Interviewer: The starting design is a 63-residue minibinder with this sequence: PSPEEKARIMAQIETLSPQLLAAVRALYGQDSWEPDFERVEELRKKIRDLERELARKGEEYDS

Its target is a Cthe-2314-like HEPN domain-containing protein from Bacillus, possibly just one domain of it: MAIKIDLFEFPTKEEMLPLLQESPLYNYKVQSDSFNWTNKELFWFDKLDHQIFTIELASSLNKRIFQLNLGYAYLLYYSNRGISDGEYLFLNNLTDEEWTNKIHFDQNIDGVFQKAFTALDLLAHLLFACFGLKTERKKERKLIRINKSFHNAMSQIKFIDRELYNKLEGIRGAREFQEASKVRNDIVHNQPPYEKWNQKVKHSNGTESMVTKYTPSKRLLEIAQGLLECIQRIFIIIEDNLNKKIACS

The two are predicted to dock like this:
């Protein structure tokens, strides 16, 4: 007997609206004016170009935040409909409806985790512009390009504004962010945590055992919520820091 | 360009810059009516042409 999956199981507007409001990012909007500060005085041509860039990029970030809110609301919708995949995952007998919920849930997991980290890299473009971060370095008489990633922005901000760096590194080092980073890396490079893996593990005493690796849907939802909370805090910390710099100019 | 010509060009750019910023804000921060891509492009072109005029080496200022 084949499992029947409903590809068109979607929430109505009335079901969706309260779920969107549960997102940690629901009421957050990136303010372009927060990013008008620059570390070096700009010539007025360059100042105008910077202001236009901040408006354009803030718009892109806010569209990404909306996509995260939407993805999170879909995670809630399908989780609330039921996915009895248990803590240690023995996917014994999910019903057809539960498989429908799991398939849609898993697809939105990919979107939420990947878009969250790409949003941080998009934010890094603003940090490069505001702080005048280097986009090249000289190595052995060659110019090597530095990608405008959040990691590379953090590496340079460490030496420009240590207080900001310490606040942001505190979030990157938190359990919630680290768990989310592992989920994203597994989706992109390894085995997705929402798929069952049976691995053979050889112990130091020469014995072998089978280890099942699977992250239950409820746990993934908790990790996604924690990631969105971390993202909100990162944006607020950066905007508060930059607004203080504007006020002290 | 002569100092008077530079000042005149800079004043024109200074007049146009707030208009461009307002048009960009309307384009990206608003969805209410009709996005005016043509106005943004027109203002960008005017400012770009003025910037080029500022950067020219005397060729258009020799009578």
């Amino acid at each position: 007997m084949a499992i029947k999956i409903d590809l068109f199981e979607f929430p109505t507007k009335e079901e969706m609206l309260p779920l969107l409001q549960e997102s940690p990012l629901y009421n957050y909007k990136v303010q372009s004016d927060s990013f008008n500060w620059t570390n070096k005085e700009l010539f007025w041509f360059d100042k105008l170009d910077h202001q236009i860039f901040t408006i354009e990029l803030a718009s892109s970030l806010n569209k990404r935040i909306f996509q995260l809110n939407l993805g999170y609301a879909y995670l809630l919708y399908y989780s609330n409909r039921g996915i009895s995949d248990g803590e240690y995952l023995f996917l014994n007998n999910l019903t057809d409806e539960e498989w429908t919920n799991k398939i849609h849930f898993d697809q939105n997991i990919d979107g939420v985790f990947q878009k969250a980290f790409t949003a941080l890299d998009l934010l890094a473009h603003l940090l490069f512009a505001c702080f005048g971060l280097k986009t090249e370095r000289k190595k052995e008489r060659k110019l090597i390009r530095i990608n405008k990633s959040f990691h590379n922005a953090m590496s340079q901000i460490k030496f420009i504004d240590r207080e900001l760096y310490n606040k942001l590194e505190g979030i990157r080092g938190a359990r919630e962010f680290q768990e989310a980073s592992k989920v994203r890396n597994d989706i992109v490079h390894n085995q997705p945590p929402y798929e069952k893996w049976n691995q053979k593990v050889k112990h130091s005493n020469g014995t072998e055992s089978m280890v099942t690796k699977y992250t239950p849907s409820k746990r993934l939802l908790e990790i996604a919520q924690g990631l969105l909370e971390c993202i909100q805090r990162i944006f607020i910390i950066i905007e508060d820091n930059l607004n203080k710099k504007i006020a002290c100019s | 360009p002569s100092p008077e010509e530079k000042a005149r060009i800079m004043a024109q750019i200074e007049t146009l810059s707030p208009q461009l910023l307002a048009a960009v804000r309307a384009l990206y921060g608003q969805d209410s009516w009709e996005p005016d891509f043509e106005r943004v492009e027109e203002l960008r072109k005017k400012i770009r042409d003025l910037e080029r005029e500022l950067a020219r080496k005397g060729e258009e200022y020799d009578s």

How does the binder sit?

Designer: It has two helices joined by a loop, and the prediction cannot place it on the target with confidence. Every structure and effect here is computed rather than measured.

Interviewer: The first trial is L21I, in the binder's first helix, where Leu21 has no reliable contacts to describe. Does it leave binding intact?

Designer: Yes, predicted binding is essentially untouched. The placement stays uncertain, so we learn little about the position, and Leu21 remains.

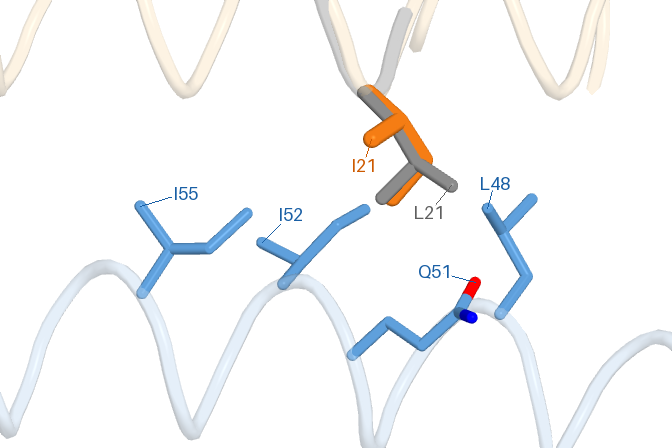
The L21I change near target Leu48, Gln51, Ile52 and Ile55, with the old side chain gray, the new one orange and target residues blue. These views use one predicted model apiece and draw its polar contacts as dashes; the text follows the consensus of the predictions, so the two can differ.

Interviewer: E51Q removes a negative charge from the second helix, again with no known partner. Is this variant going to bind worse?

Designer: No, about equally in the prediction. The binder still finds no definite seat, and the starting design remains the running best.

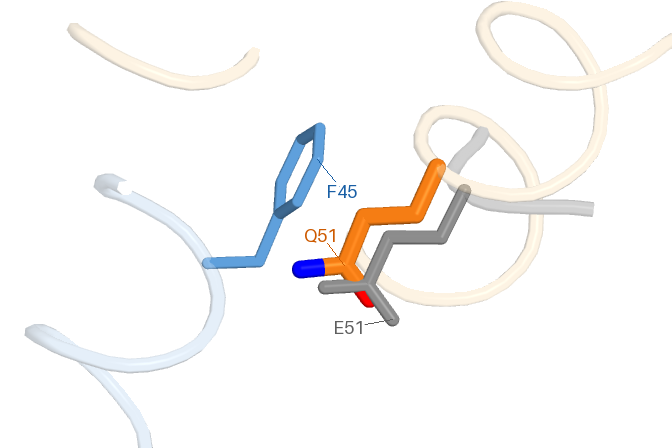
The E51Q change near target Phe45.

Interviewer: W33G strips the side chain from Trp33 in the binder's loop, whose contacts are also unknown. Would you keep it or drop it?

Designer: Keep it; predicted binding improves, and the binder now settles on the target. Gly33 itself makes no consistent contact, so the benefit is presumably indirect. Glycine allows backbone angles that other residues resist, and losing the bulky ring may help the loop fit.

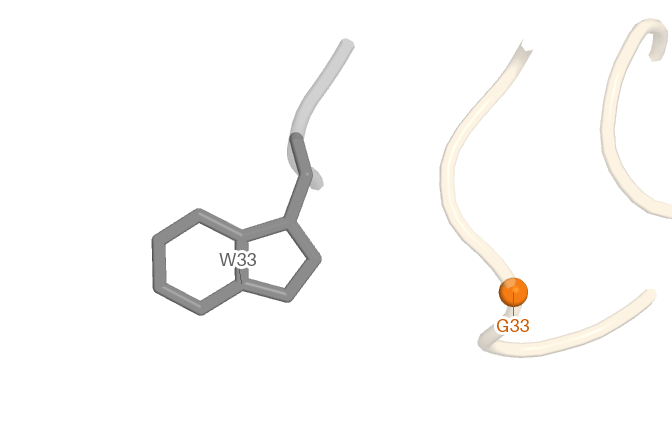
The W33G change, with the old binder laid onto the new pose and no target residue close enough to draw.

Interviewer: On that running best, Met10 in the first helix rests against target Trp44. Does M10I leave binding intact?

Designer: Yes, the computed binding hardly moves. Ile10 still meets that tryptophan, though binder Glu51 and Leu54 lose touch with it. Met10 stays.

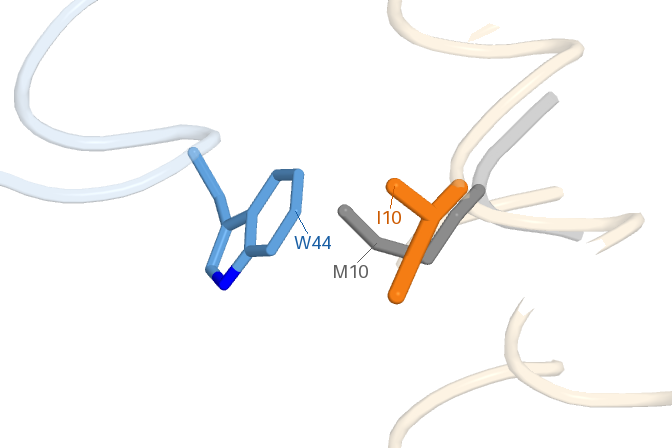
The M10I change beside target Trp44.

Interviewer: M10V shortens the same side chain against target Trp44. Will it bind worse?

Designer: No, it is predicted to do about as well. Val10 reaches the ring too, while binder Glu51 loses that contact. The spot seems to accept several hydrophobic shapes, and we stay with methionine.

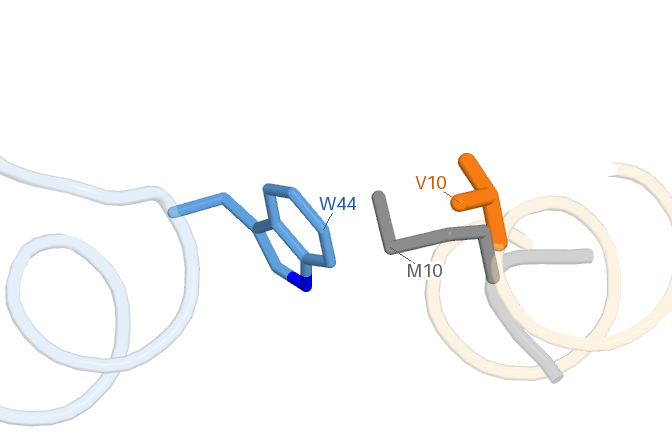
The M10V change beside target Trp44.

Interviewer: Tyr28, late in the first helix, lies against target Ile55, Glu56 and Ser59 and hydrogen-bonds to Glu56. Keep Y28I or drop it?

Designer: Drop it; predicted binding suffers badly, and the binder no longer has a dependable placement. Isoleucine has neither a flat ring nor a hydrogen-bonding group, and this partly polar patch may need one or both.

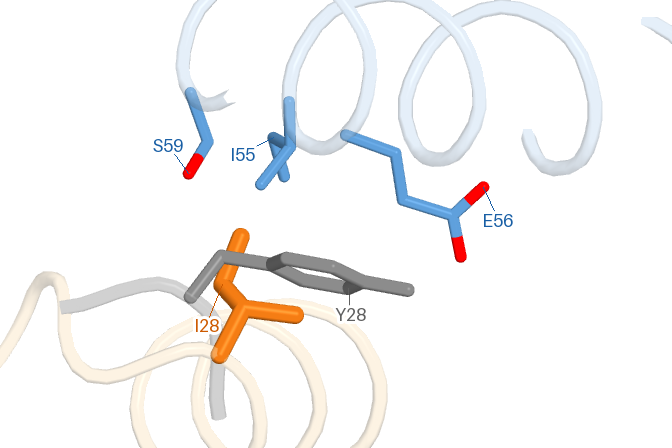
The Y28I change near target Ile55, Glu56 and Ser59.

Interviewer: E51R reverses the charge of binder Glu51, which leans on target Trp44 and Phe45. Does binding survive?

Designer: Yes, and the prediction improves, making this the running best. Arg51 lies against target Phe45, hydrogen-bonds to its backbone and forms a salt bridge with target Asp49. Pairing opposite charges probably outweighs the losses: Trp44 slips from binder positions 51 and 54, and binder Gln30 gives up a hydrogen bond to the target's Ile55 backbone. Glutamine here could not form that salt bridge, though its trial came before the binder had settled.

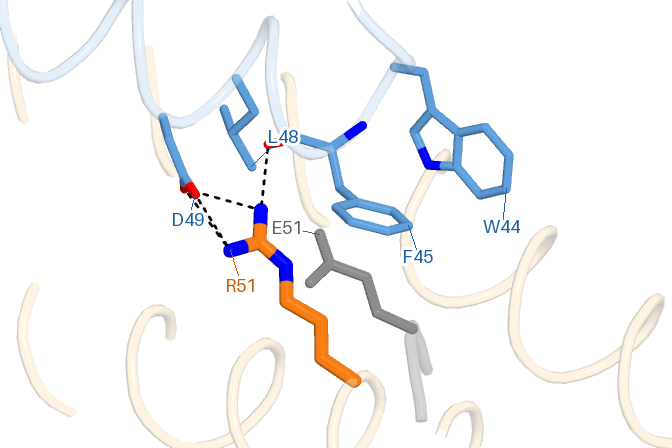
The E51R change near target Trp44, Phe45, Leu48 and Asp49.

Interviewer: Val24, in the first helix, touches target Ile52 and Ile55. Is the V24L variant going to bind worse?

Designer: No, it is expected to bind better, so it carries forward. Leu24 touches the same isoleucines, and binder Leu21 now joins it on both. Binder Gln30 regains its hydrogen bond, while Tyr28 loses contact with target Ile55. Leucine reaches farther and suits a helix better than valine, which may improve the seating.

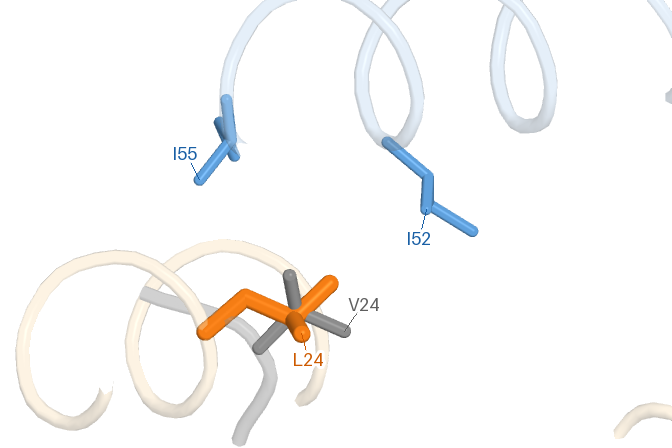
The V24L change against target Ile52 and Ile55.

Interviewer: Ser17, on that same face of the helix, sits against target Leu48. Would you keep S17V?

Designer: Drop it; modelled binding falls sharply. Val17 still touches that leucine, but binder Ile13 parts from target Trp44, and binder Leu21 from target Ile52 and Ile55. The helices may approach too closely here for a branched side chain.

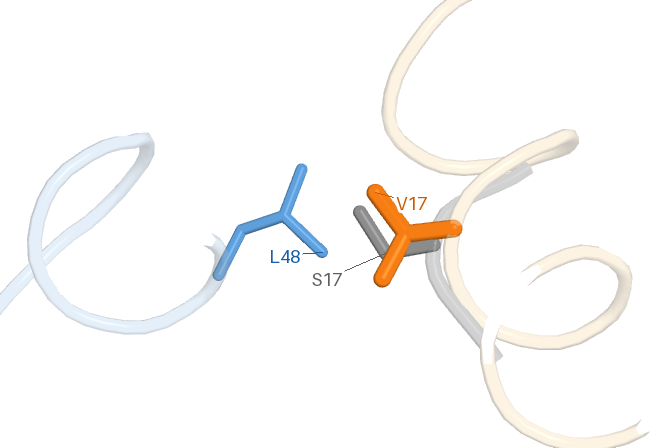
The S17V change against target Leu48.

Interviewer: Binder Arg44, in the second helix, forms a salt bridge with target Glu56. Does R44V leave binding intact?

Designer: No, it impairs predicted binding. Short, uncharged Val44 makes no lasting contact with the target, so the lost salt bridge is the likely cost. Arg44 stays.

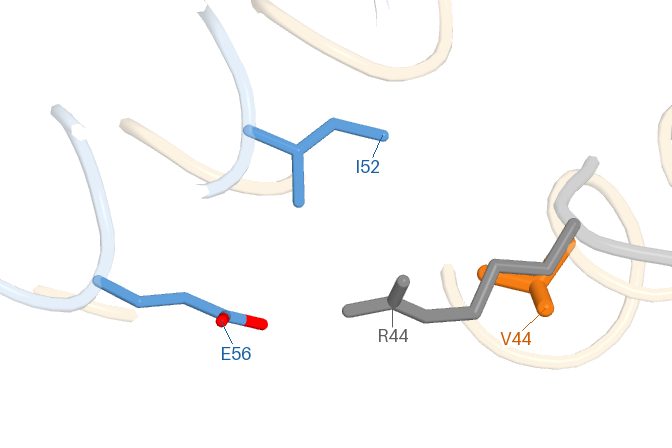
The R44V change near target Ile52 and Glu56.

Interviewer: S17Q puts a longer polar side chain where Ser17 meets target Leu48. Will it bind worse?

Designer: Yes, the prediction is worse, so Ser17 stays. Gln17 touches target Trp44 as well as Leu48, but binder Leu21 loses target Ile52. Both larger residues disturb their neighbors, which suggests limited room. Glutamine may cost less than valine because it can bend aside.

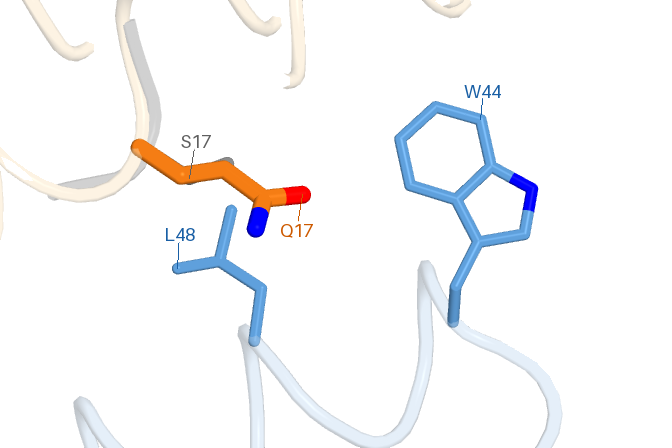
The S17Q change near target Trp44 and Leu48.

Interviewer: In the binder's loop, Gln30 hydrogen-bonds to target Ser32 and the backbone of target Ile55. Keep Q30F or drop it?

Designer: Keep it; computed binding improves. Phe30 nestles against target Lys29, Ser32, Ile55, Ala58 and Ser59, where a loop meets the helices. Binder Tyr28 regains target Ile55 as Leu21 loses it. Burying a broad ring seems worth more than glutamine's hydrogen bonds, which water can also supply.

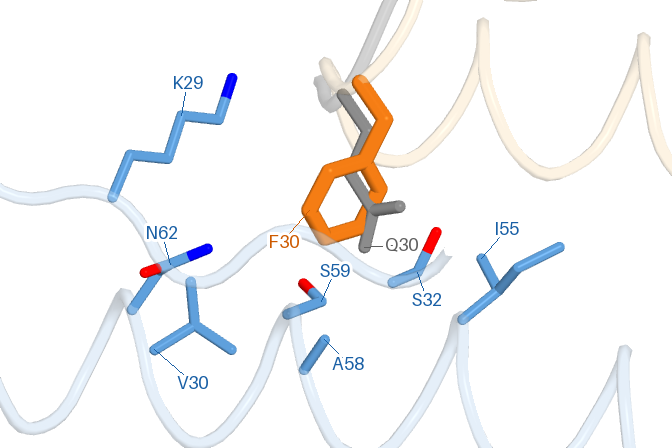
The Q30F change among target Lys29, Val30, Ser32, Ile55, Ala58, Ser59 and Asn62.

Interviewer: Next is S17A/L24M/Y28H/E41A. Ser17 touches target Leu48, Leu24 touches target Ile52 and Ile55, and Tyr28 touches target Ile55, Glu56 and Ser59. Glu41, in the second helix, has no regular partner. Does the combination leave binding intact?

Designer: Yes, and it improves the prediction, becoming the running best. Ala17 keeps target Leu48, and Met24 keeps both isoleucines while extending to target Glu56. His28 lies against target Ile55 and Ser59, hydrogen-bonding to the serine. Ala41 stays off the interface. Elsewhere, binder Phe30 adds target Gln31, Ile13 loses target Trp44, and Arg51 loses its backbone hydrogen bond.

No single change can take the credit. Still, alanine fits the idea that position 17 should be small, and histidine preserves the ring and hydrogen bonding that isoleucine lacked at 28.

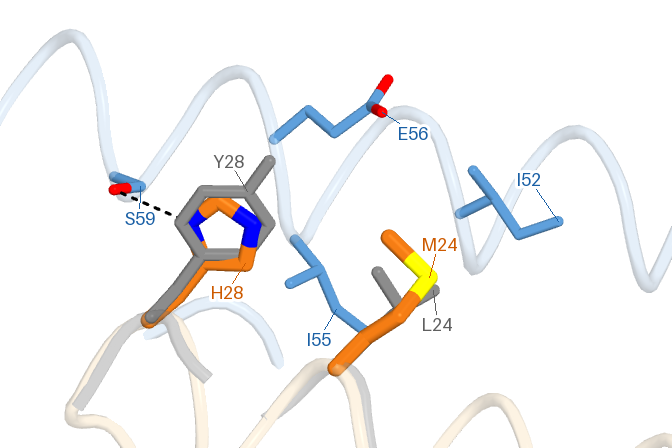
The Y28H and L24M changes near target Ile52, Ile55, Glu56 and Ser59.

Interviewer: Binder Leu21 now contacts target Leu48, Gln51 and Ile52. Is the L21F variant going to bind worse?

Designer: Yes, predicted binding weakens, so Leu21 stays. Phe21 trades target Ile52 for Ile55, and binder Ala17 and Ile47 both come away from target Leu48. The rigid ring may be too bulky, wedging the surfaces apart.

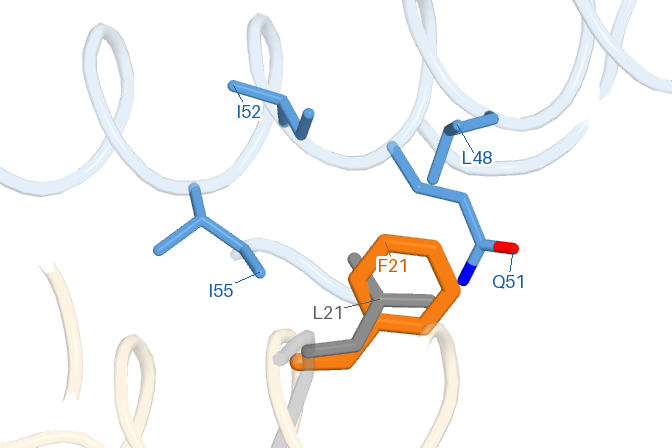
The L21F change among target Leu48, Gln51, Ile52 and Ile55.

Interviewer: Lys46, in the binder's second helix, makes no consistent target contact. Would you keep K46R or drop it?

Designer: Either way; predicted binding doesn't really shift. Arg46 keeps the charge and finds no partner either, so the running best retains lysine.

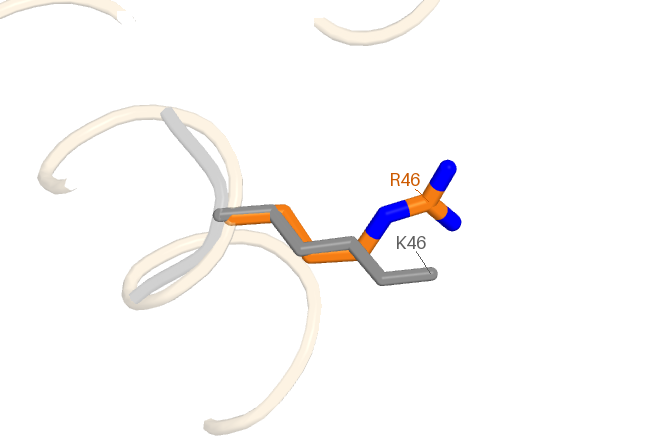
The K46R change, with no target residue close enough to draw.

Interviewer: Which design comes out best overall?

Designer: The one carrying S17A/V24M/Y28H/Q30F/W33G/E41A/E51R relative to the start. It is predicted to bind far better, with a confident interface, and its sequence is: PSPEEKARIMAQIETLAPQLLAAMRALHGFDSGEPDFERVAELRKKIRDLRRELARKGEEYDS

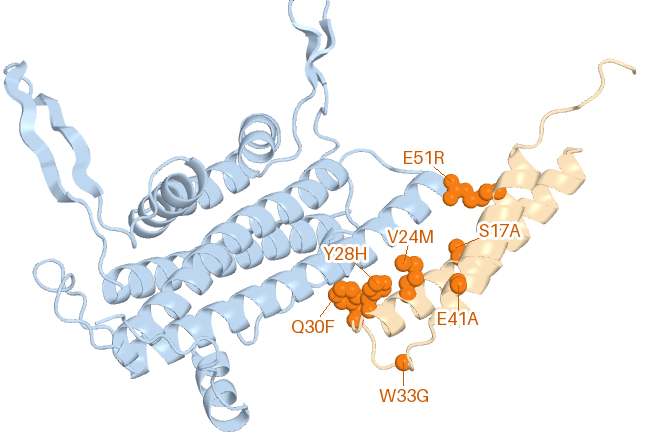
The whole final complex, with the target pale blue, the binder pale orange and side chains that differ from the start as orange spheres.

Interviewer: So what does this target want from a binder?

Designer: The predictions favor a hydrophobic face laid along the target's Trp44, Phe45, Leu48, Ile52 and Ile55. The binder's first helix supplies Met10, Ile13, Ala17, Leu20, Leu21 and Met24, backed by Ile47 and Leu54 from the second. Position 10 tolerates several hydrophobic residues, while 17 does best small, 21 prefers leucine to phenylalanine, and 24 favors something longer than valine. Around the loop, the predictions favor a hydrogen-bonding ring at 28, phenylalanine at 30 and glycine at 33.

Positive charges complement the target's acidic residues: binder Arg44 pairs with Glu56, Arg51 with Asp49, and Arg25, never varied here, with Asp33. On these predictions, avoid bulk at binder positions 17 and 21, isoleucine at 28, tryptophan at 33, and giving up the arginine at 44 or 51.